# Recognizing a mixed polar and nonpolar surface on B1L550

A surface that mixes charged groups with nonpolar side chains poses a chemical problem: a binder must make close contact while compensating polar atoms for the water they lose. The target here, the protein with UniProt accession B1L550, presented such a surface to a 94-residue minibinder. Binding outcomes were derived from predicted structures, so both were computed rather than measured.

Target sequence: MRLPEELLERARDIHSEAPSHRIKLDRVGSFGLKVPVEFKGFLLLAEADVWVSLPEGRRGVDLSRQVEAIYELSNPPKDPFSLCREAAISLLEKLNYADSSGVSIRFDAPLQDGESLKYYGVEISSIASDEIINKIRVEILGMTACPCTAELIRAYKSSEIAATHTQRSLGILEVSTKAEHPDPDKLASIIERAMSSPLRTYTKRPDEGGLVIRSLSNARLAEDVVREMIHLFLEEFGHLPEDTHILAAVRSMESVHMHDIYAERSFSLDEIRKEISSH

Starting binder: GEIRVTVEIEKDGKRIRFEYTFTSPEELEKALKEIERIIRRAGADRVRITVEASSEEEAERLADELRELAERLGYDEIEVTREGNRFTVEAERE

The two are predicted to dock like this:
């Protein structure tokens, strides 16, 4: 059923009224929208959140205009990074009473893995005000091998046994910057290179053996995986603005324990450079 | 080299600034298309684009491209200023 449009002339505009309690709101929006995106030749289904700030003197947000803004830009499907930045700017422009707007987009990114694909998690956001802040979070699984157990077993039987426990570990890089979003494949590569070995979708036995040998030869503490992620990040993305903020973390699902190990460091580029140069 | 682009758009007194950094021609071409879409959709009254090019020759070429972009977007007051590898395109319309 569609109501007559003439009623709009007689009804109060509830959204533009002052609220009973004059309290500004930081995020008012529509969350969990399904949007199509094109990423590196793949058509993917992404999930998006859109929001704006609401000043203390305005009762409500035009929520249908928020949804309209992102859907108009998502048809035809396009690059999720462009969509994210363009939608954030469009929201702020369309809802001119807002001081800021935000868009986040989540999807699983395909990554070539030999003759097949594997996937890693991506969440991007753009927050627009008098400037735009772009954020990307990448999560990918890798393999880690414990160096402490490896050393103990080496000492027990010199060269007779080369062994340690290996496990899946979730690597995380999160970057917040005034520049455009970093390439997620490069972030995923940094995480995988910091691990003892990448995970594969499948391997044949000779390749599987090689992968295990690589992980044993590159055994690393979770702490050192995080340190290596930071080193590799600075090598690839040291050109970003100095106030760029990074979080590097690993959650290791230790195969010999009932619990996980976690290591994390957050920093700005100028902070970490001072720290490194002081040593 | 590297090319840095800073964009400021203004609509009804509200200003938004964003930037790009590139090392390849493919990245630059994609960013210019994105910038054009953003400006067109915003209906900006005023635009300022500042570029730090990798060479003086690249700066000259990019300045011409961005002037043409501003003309395609319908701006009638376009000013370009240059200082070596750096240039600024300012565009306004009524």
């Amino acid at each position: 059923m569609r109501l007559p449009e003439e009623l709009l002339e007689r009804a109060r505009d509830i959204h533009s009224e002052a609220p009973s309690h004059r309290i500004k709101l930081d995020r008012v929006g529509s969350f969990g929208l399904k949007v199509p995106v094109e990423f590196k030749g793949f058509l993917l289904l992404a999930e998006a959140d859109v929001w704006v700030s609401l000043p203390e003197g305005r009762r409500g947000v035009d929520l249908s205009r928020q949804v309209e803004a992102i859907y108009e830009l998502s048809n035809p499907p396009k690059d999720p990074f462009s969509l994210c930045r363009e939608a954030a700017i469009s929201l702020l422009e369309k809802l001119n009473y807002a001081d800021s707007s935000g868009v986040s987009i989540r999807f699983d990114a395909p990554l070539q893995d030999g003759e097949s694909l594997k996937y890693y998690g991506v969440e991007i956001s753009s927050i627009a005000s008098d400037e735009i802040i772009n954020k990307i979070r990448v999560e990918i699984l890798g393999m880690t091998a414990c160096p402490c157990t490896a050393e103990l077993i080496r000492a027990y039987k010199s060269s007779e046994i080369a062994a340690t426990h290996t496990q899946r570990s979730l690597g995380i890089l999160e970057v917040s910057t005034k520049a455009e979003h970093p390439d997620p494949d490069k972030l995923a590569s940094i995480i995988e290179r910091a691990m003892s070995s990448p995970l594969r979708t499948y391997t044949k036995r000779p390749d599987e053996g090689g992968l295990v040998i690589r992980s044993l030869s590159n055994a690393r503490l979770a702490e050192d995986v995080v340190r290596e992620m930071i080193h590799l990040f600075l090598e690839e993305f040291g050109h970003l603005p100095e106030d760029t903020h990074i979080l590097a973390a690993v959650r290791s699902m230790e195969s010999v324990h009932m619990h996980d190990i976690y290591a994390e460091r957050s920093f700005s580029l100028d902070e970490i450079r001072k720290e490194i140069s002081s040593h | 080299g590297e090319i840095r682009v800073t964009v400021e758009i203004e609509k009804d007194g509200k200003r938004i600034r964003f930037e790009y950094t590139f090392t390849s021609p493919e990245e630059l071409e994609k960013a210019l298309k994105e910038i054009e879409r953003i400006i067109r959709r915003a209906g900006a009254d005023r635009v300022r684009i500042t570029v730090e090019a990798s060479s003086e020759e690249e700066a000259e070429r990019l300045a011409d491209e961005l002037r043409e972009l501003a003309e395609r977007l319908g701006y009638d007051e376009i000013e370009v200023t240059r200082e070596g590898n750096r240039f600024t395109v300012e565009a306004e319309r009524e």

The binder's second strand paired with the target backbone at Asp130 and Ile132, while its first helix lay against the target helix bearing Ser82, Glu86 and Ile89. Each trial changed the best binder so far, called the parent, and was judged against it.

## 1. Positions 17 and 42

With lysine in place of both Arg17 and Ala42, predicted affinity was lower. Strand residue Arg17 had made backbone hydrogen bonds with target Asp130 and Ile132, while helix residue Ala42 had only grazed target Glu93. The variant could not be placed reliably, leaving the cause unresolved, and the parent stood.

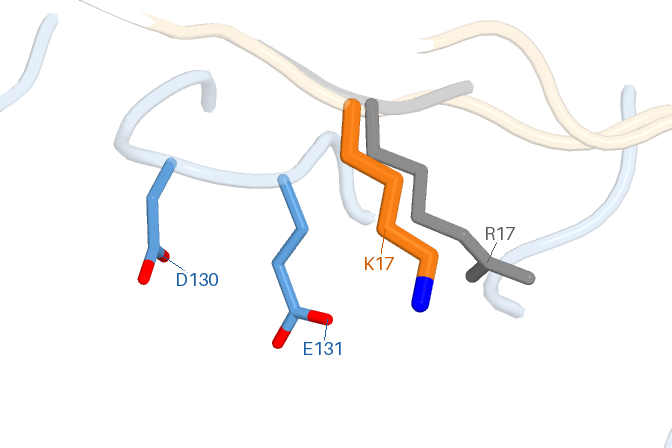
Lysine (new, orange) in place of binder Arg17 (old, gray), with target Asp130 and Glu131 (blue). The close-ups each come from a single predicted structure, whose polar contacts are dashed; the text counts only contacts that most of the models share.

## 2. Position 42

Tyrosine in place of Ala42 gave far higher predicted affinity. Where alanine had scarcely reached the target, the ring lay against target Ile89 and Glu93. Binder Lys11 also gained a salt bridge to that glutamate. The larger side chain probably covered nonpolar surface beyond a methyl group's reach. This design became the parent.

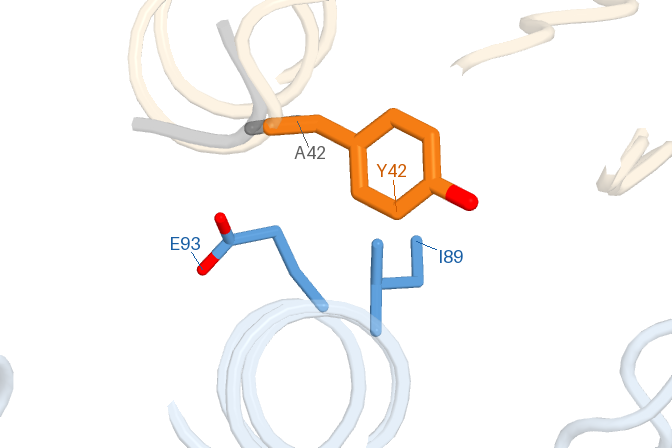
Tyrosine in place of binder Ala42, with target Ile89 and Glu93.

## 3. Position 16

Arginine in place of Ile16 was predicted to be very harmful. From the second strand, isoleucine had rested against target Leu92 and Ile132. No dependable pose emerged with arginine, plausibly because its charge was costly to bury beside these hydrocarbon side chains. Isoleucine stayed.

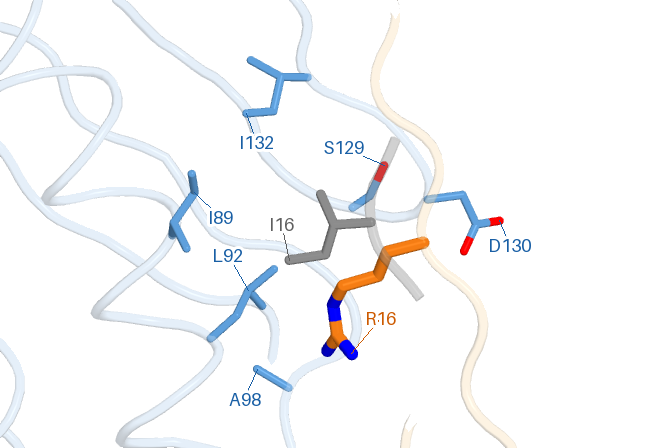
Arginine in place of binder Ile16, with target residues including Ile89, Leu92 and Ile132.

## 4. Positions 27 and 42

Tyrosine in place of Glu27, with lysine in place of Tyr42, left predicted affinity far lower. Of these helix residues, Glu27 had lacked a steady partner, whereas Tyr42 had covered target Ile89 and Glu93. Losing the ring seemed the likelier cause, although the changes were coupled and the new pose was uncertain. Neither was kept.

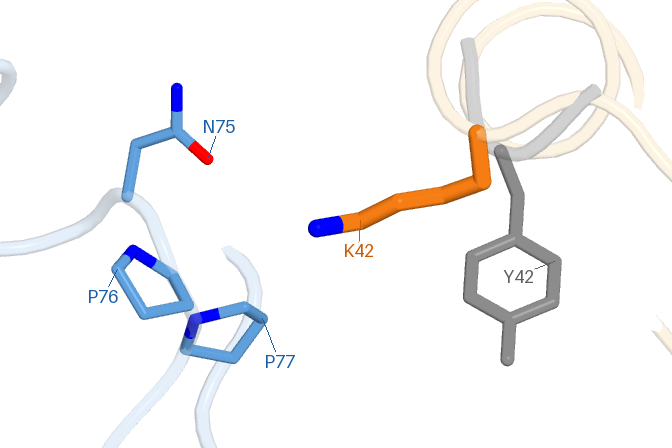
Lysine in place of binder Tyr42, with the old binder superimposed on the new pose beside target Asn75, Pro76 and Pro77.

## 5. Positions 19 and 42

Isoleucine in place of Glu19 and lysine in place of Tyr42 were together predicted to be strongly harmful. On the strand, Ile19 preserved the contact with target Lys178. Lys42, however, missed target Ile89 and merely brushed Glu93, and the binder's Ile16 and Phe18 lost their respective contacts with target Leu92 and Ile89. An opposite charge near the target glutamate apparently could not replace ring packing. The parent remained.

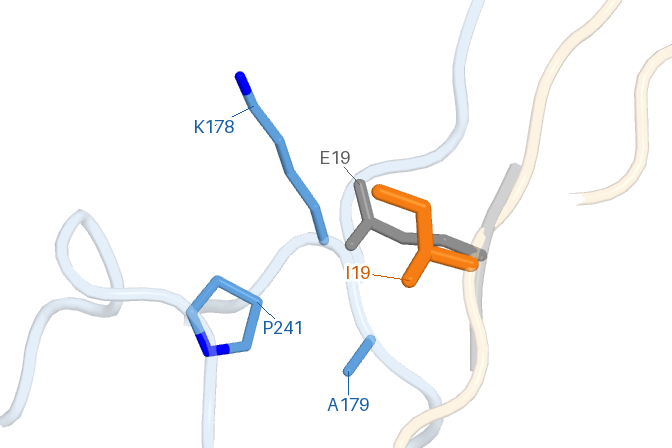
Isoleucine in place of binder Glu19, with target Lys178, Ala179 and Pro241.

## 6. Positions 14, 31 and 42

This trial put arginine in place of Lys14, isoleucine in place of Ala31 and phenylalanine in place of Tyr42, and predicted affinity was higher. On the strand, Arg14 kept lysine's hydrogen bond to the target backbone at Asn96, added another at Ala98 and leaned on target Leu92. Its branched guanidinium group is well suited to backbone carbonyls. Helix position 31 had no persistent target contact before or after. Phe42 still covered target Ile89 and Glu93, suggesting that the hydroxyl was dispensable. All three changes went forward, with none individually credited.

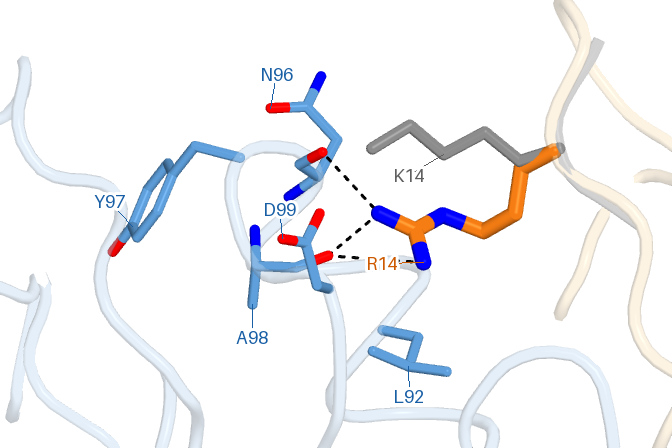
Arginine in place of binder Lys14, with target residues including Leu92, Asn96 and Ala98.

## 7. Position 41

Leucine in place of Arg41 lowered predicted affinity. This helix position retained its contact with target Leu73 and reached target Glu86, but gave up a salt bridge to target Glu72. Packing also shifted around binder Ile16, Phe18 and Glu34. The losses presumably outweighed the gains in this parent, which was retained.

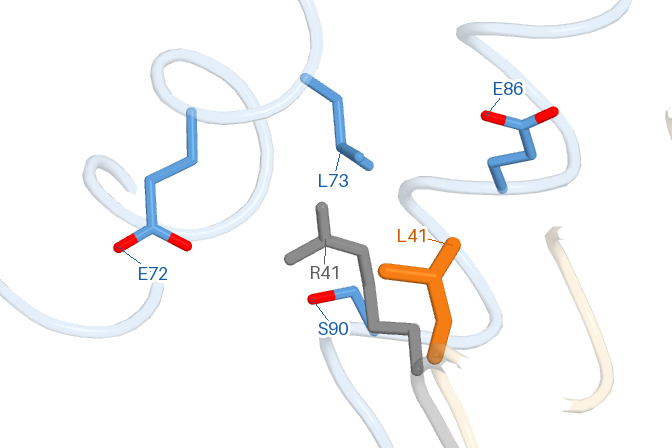
Leucine in place of binder Arg41, with target Glu72, Leu73, Glu86 and Ser90.

## 8. Positions 14 and 42

With lysine in place of both Arg14 and Phe42, predicted affinity fell sharply. Arg14 had engaged target Leu92, Asn96 and Ala98, and Phe42 target Ile89 and Glu93. The new contacts could not be assigned with confidence. Every variant carrying Lys42 had fared worse, which cast suspicion on that residue without isolating it. Both changes were dropped.

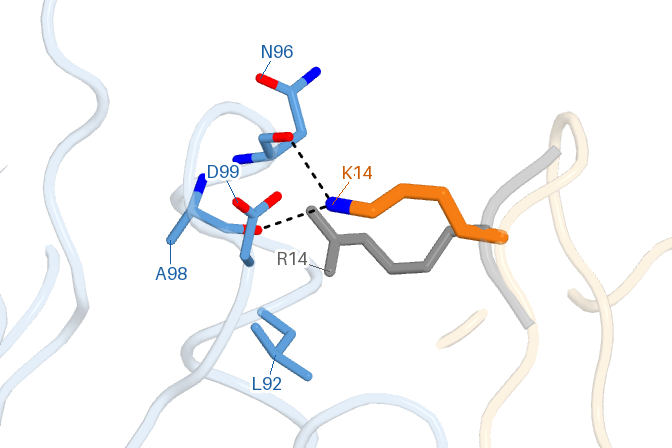
Lysine in place of binder Arg14, with target Leu92, Asn96, Ala98 and Asp99.

## 9. Positions 19, 21, 41 and 42

Methionine in place of Glu19, valine in place of Thr21, leucine in place of Arg41 and tryptophan in place of Phe42 were jointly predicted to be helpful. On the strand, Met19 kept the contact with target Lys178 and extended to Pro241. Val21 preserved its backbone hydrogen bond to target Glu180 while settling against target Ala179, His239 and Pro241.

On the helix, Trp42 covered target Leu92 as well as Ile89 and Glu93. Leu41 again touched target Leu73 and Glu86 at the expense of the salt bridge. Broader nonpolar contact probably explained the gain, and leucine, unfavorable alone, may simply have been carried along. All four changes entered the parent.

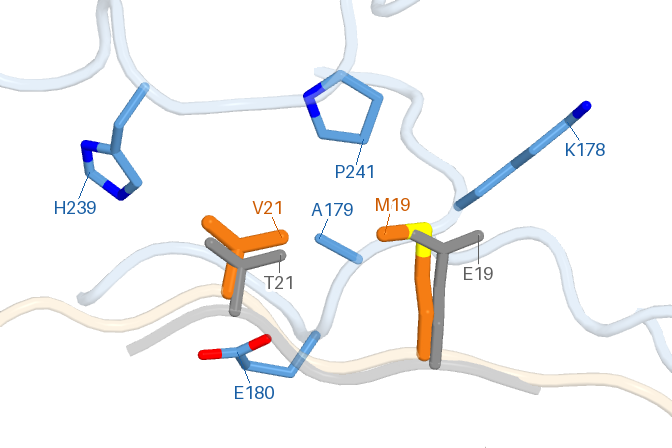
Valine in place of binder Thr21 and methionine in place of Glu19, with target Lys178, Ala179, Glu180, His239 and Pro241.

## 10. Positions 27 and 31

Lysine in place of Glu27 and tyrosine in place of Ile31 made predicted affinity much lower. Both helix positions had lain near target Glu180, Glu27 as a like charge and Ile31 in glancing contact. The bulky tyrosine might have disturbed the helix's seating, but without a trustworthy pose the contacts offered no explanation. The parent stood.

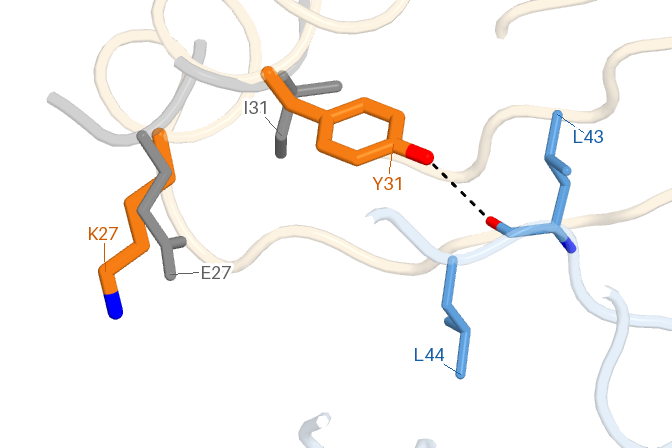
Tyrosine in place of binder Ile31 and lysine in place of Glu27, with the old binder overlaid on the new pose beside target Leu43 and Leu44.

## 11. Position 22

Isoleucine in place of Phe22 was predicted to be harmless, with no clear benefit. Either side chain only skimmed target Glu180 from the strand. Binder Thr23 gained contact with target His239, perhaps offsetting what binder Val21 lost at target Ala179 and Pro241. Phenylalanine was retained.

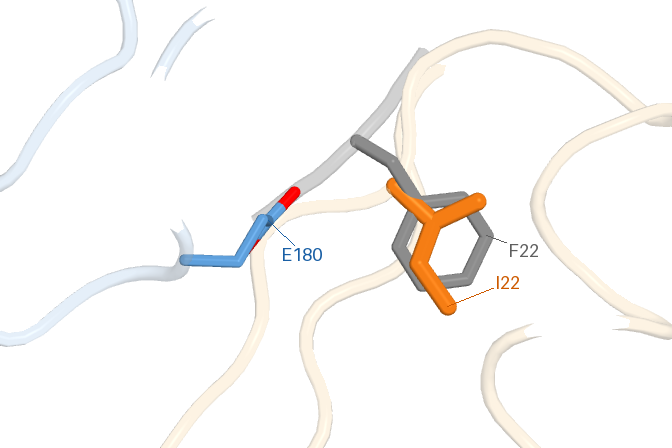
Isoleucine in place of binder Phe22, with target Glu180.

## 12. Position 40

Lysine in place of Arg40 left predicted affinity about the same. Neither residue steadily engaged the target from this helix position, and the charge was conserved, which probably explained the indifference despite some shifts in strand contacts. The change was not adopted.

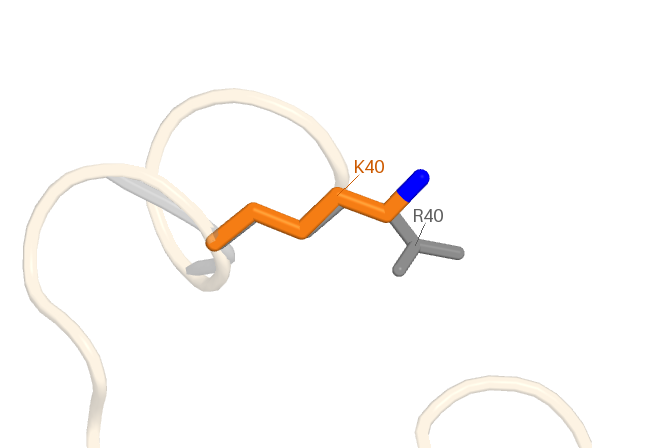
Lysine in place of binder Arg40, with no target residue near enough to be drawn.

## 13. Positions 5 and 27

With isoleucine in place of Val5 and lysine in place of Glu27, predicted affinity was essentially unchanged. Position 5, on the first strand, had no lasting target contact in either form. Lys27 turned a like-charge approach to target Glu180 into a salt bridge, perhaps worth little in competition with water. Its tolerance here pointed toward Tyr31 as the likelier problem in trial 10. Neither change was kept.

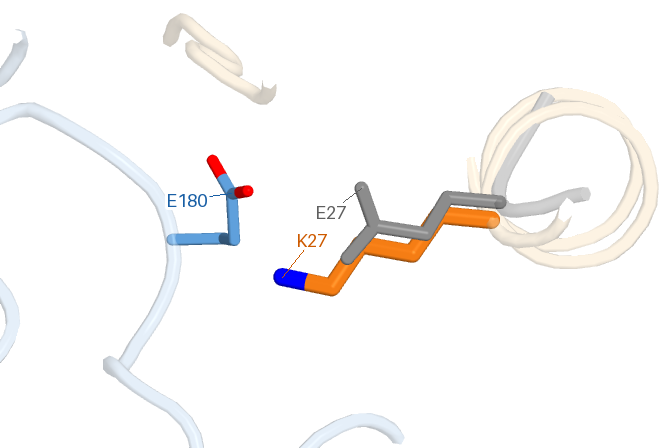
Lysine in place of binder Glu27, with target Glu180.

## 14. Position 14

Lysine in place of Arg14 was predicted to be harmless, though no improvement. It still hydrogen-bonded to the target backbone at Ala98 but lacked arginine's contacts with target Leu92 and Asn96. Those contacts therefore seemed to matter little in this parent, strengthening the case against Lys42 in trial 8. Arginine stayed.

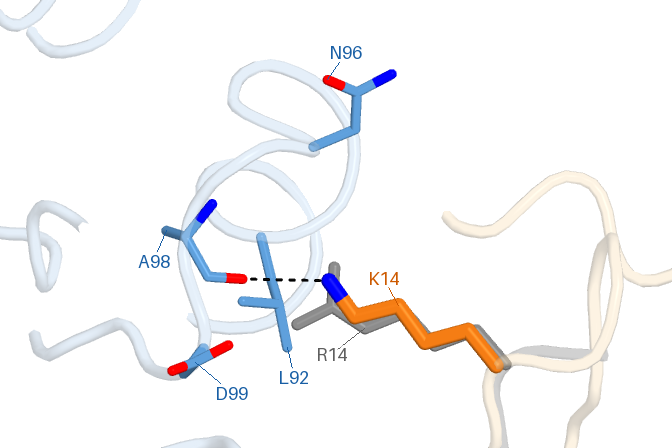
Lysine in place of binder Arg14, alongside target Leu92, Asn96, Ala98 and Asp99.

## What the predictions favored

The best design came from trial 9 and had far higher predicted affinity than the start, from which it differed by Arg14, Met19, Val21, Ile31, Leu41 and Trp42.

Final binder: GEIRVTVEIEKDGRRIRFMYVFTSPEELEKILKEIERIIRLWGADRVRITVEASSEEEAERLADELRELAERLGYDEIEVTREGNRFTVEAERE

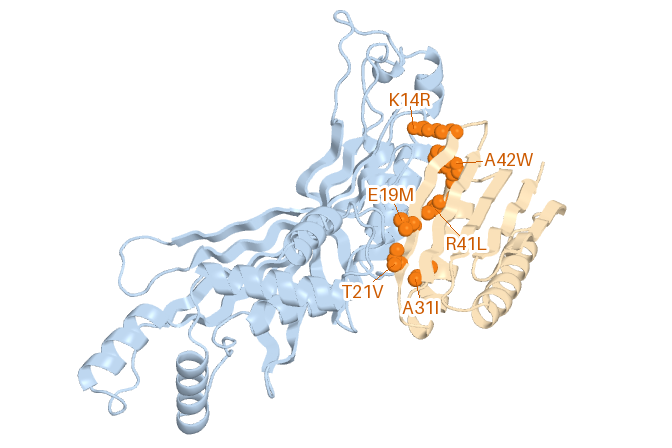
The final complex, with the target pale blue, the binder pale orange and side chains differing from the start as orange spheres.

The predictions most clearly favored nonpolar cover over target Ile89, Leu92 and Ile132, supplied by an aromatic ring at binder position 42 and isoleucine at 16. Around that center, binder positions 17 and 21 made backbone hydrogen bonds, either arginine or lysine served at 14, and binder Lys11, Lys30, Glu34 and Arg37 formed salt bridges that were never tested directly. Nonpolar side chains at binder positions 19 and 21, facing target Pro241, were favored as part of a combination.

Changes at binder positions 22 and 40 and a new salt bridge from 27 brought no evident gain. The predictions argued against arginine at 16, lysine at 42, leucine alone in place of Arg41 and, more tentatively, tyrosine at 31.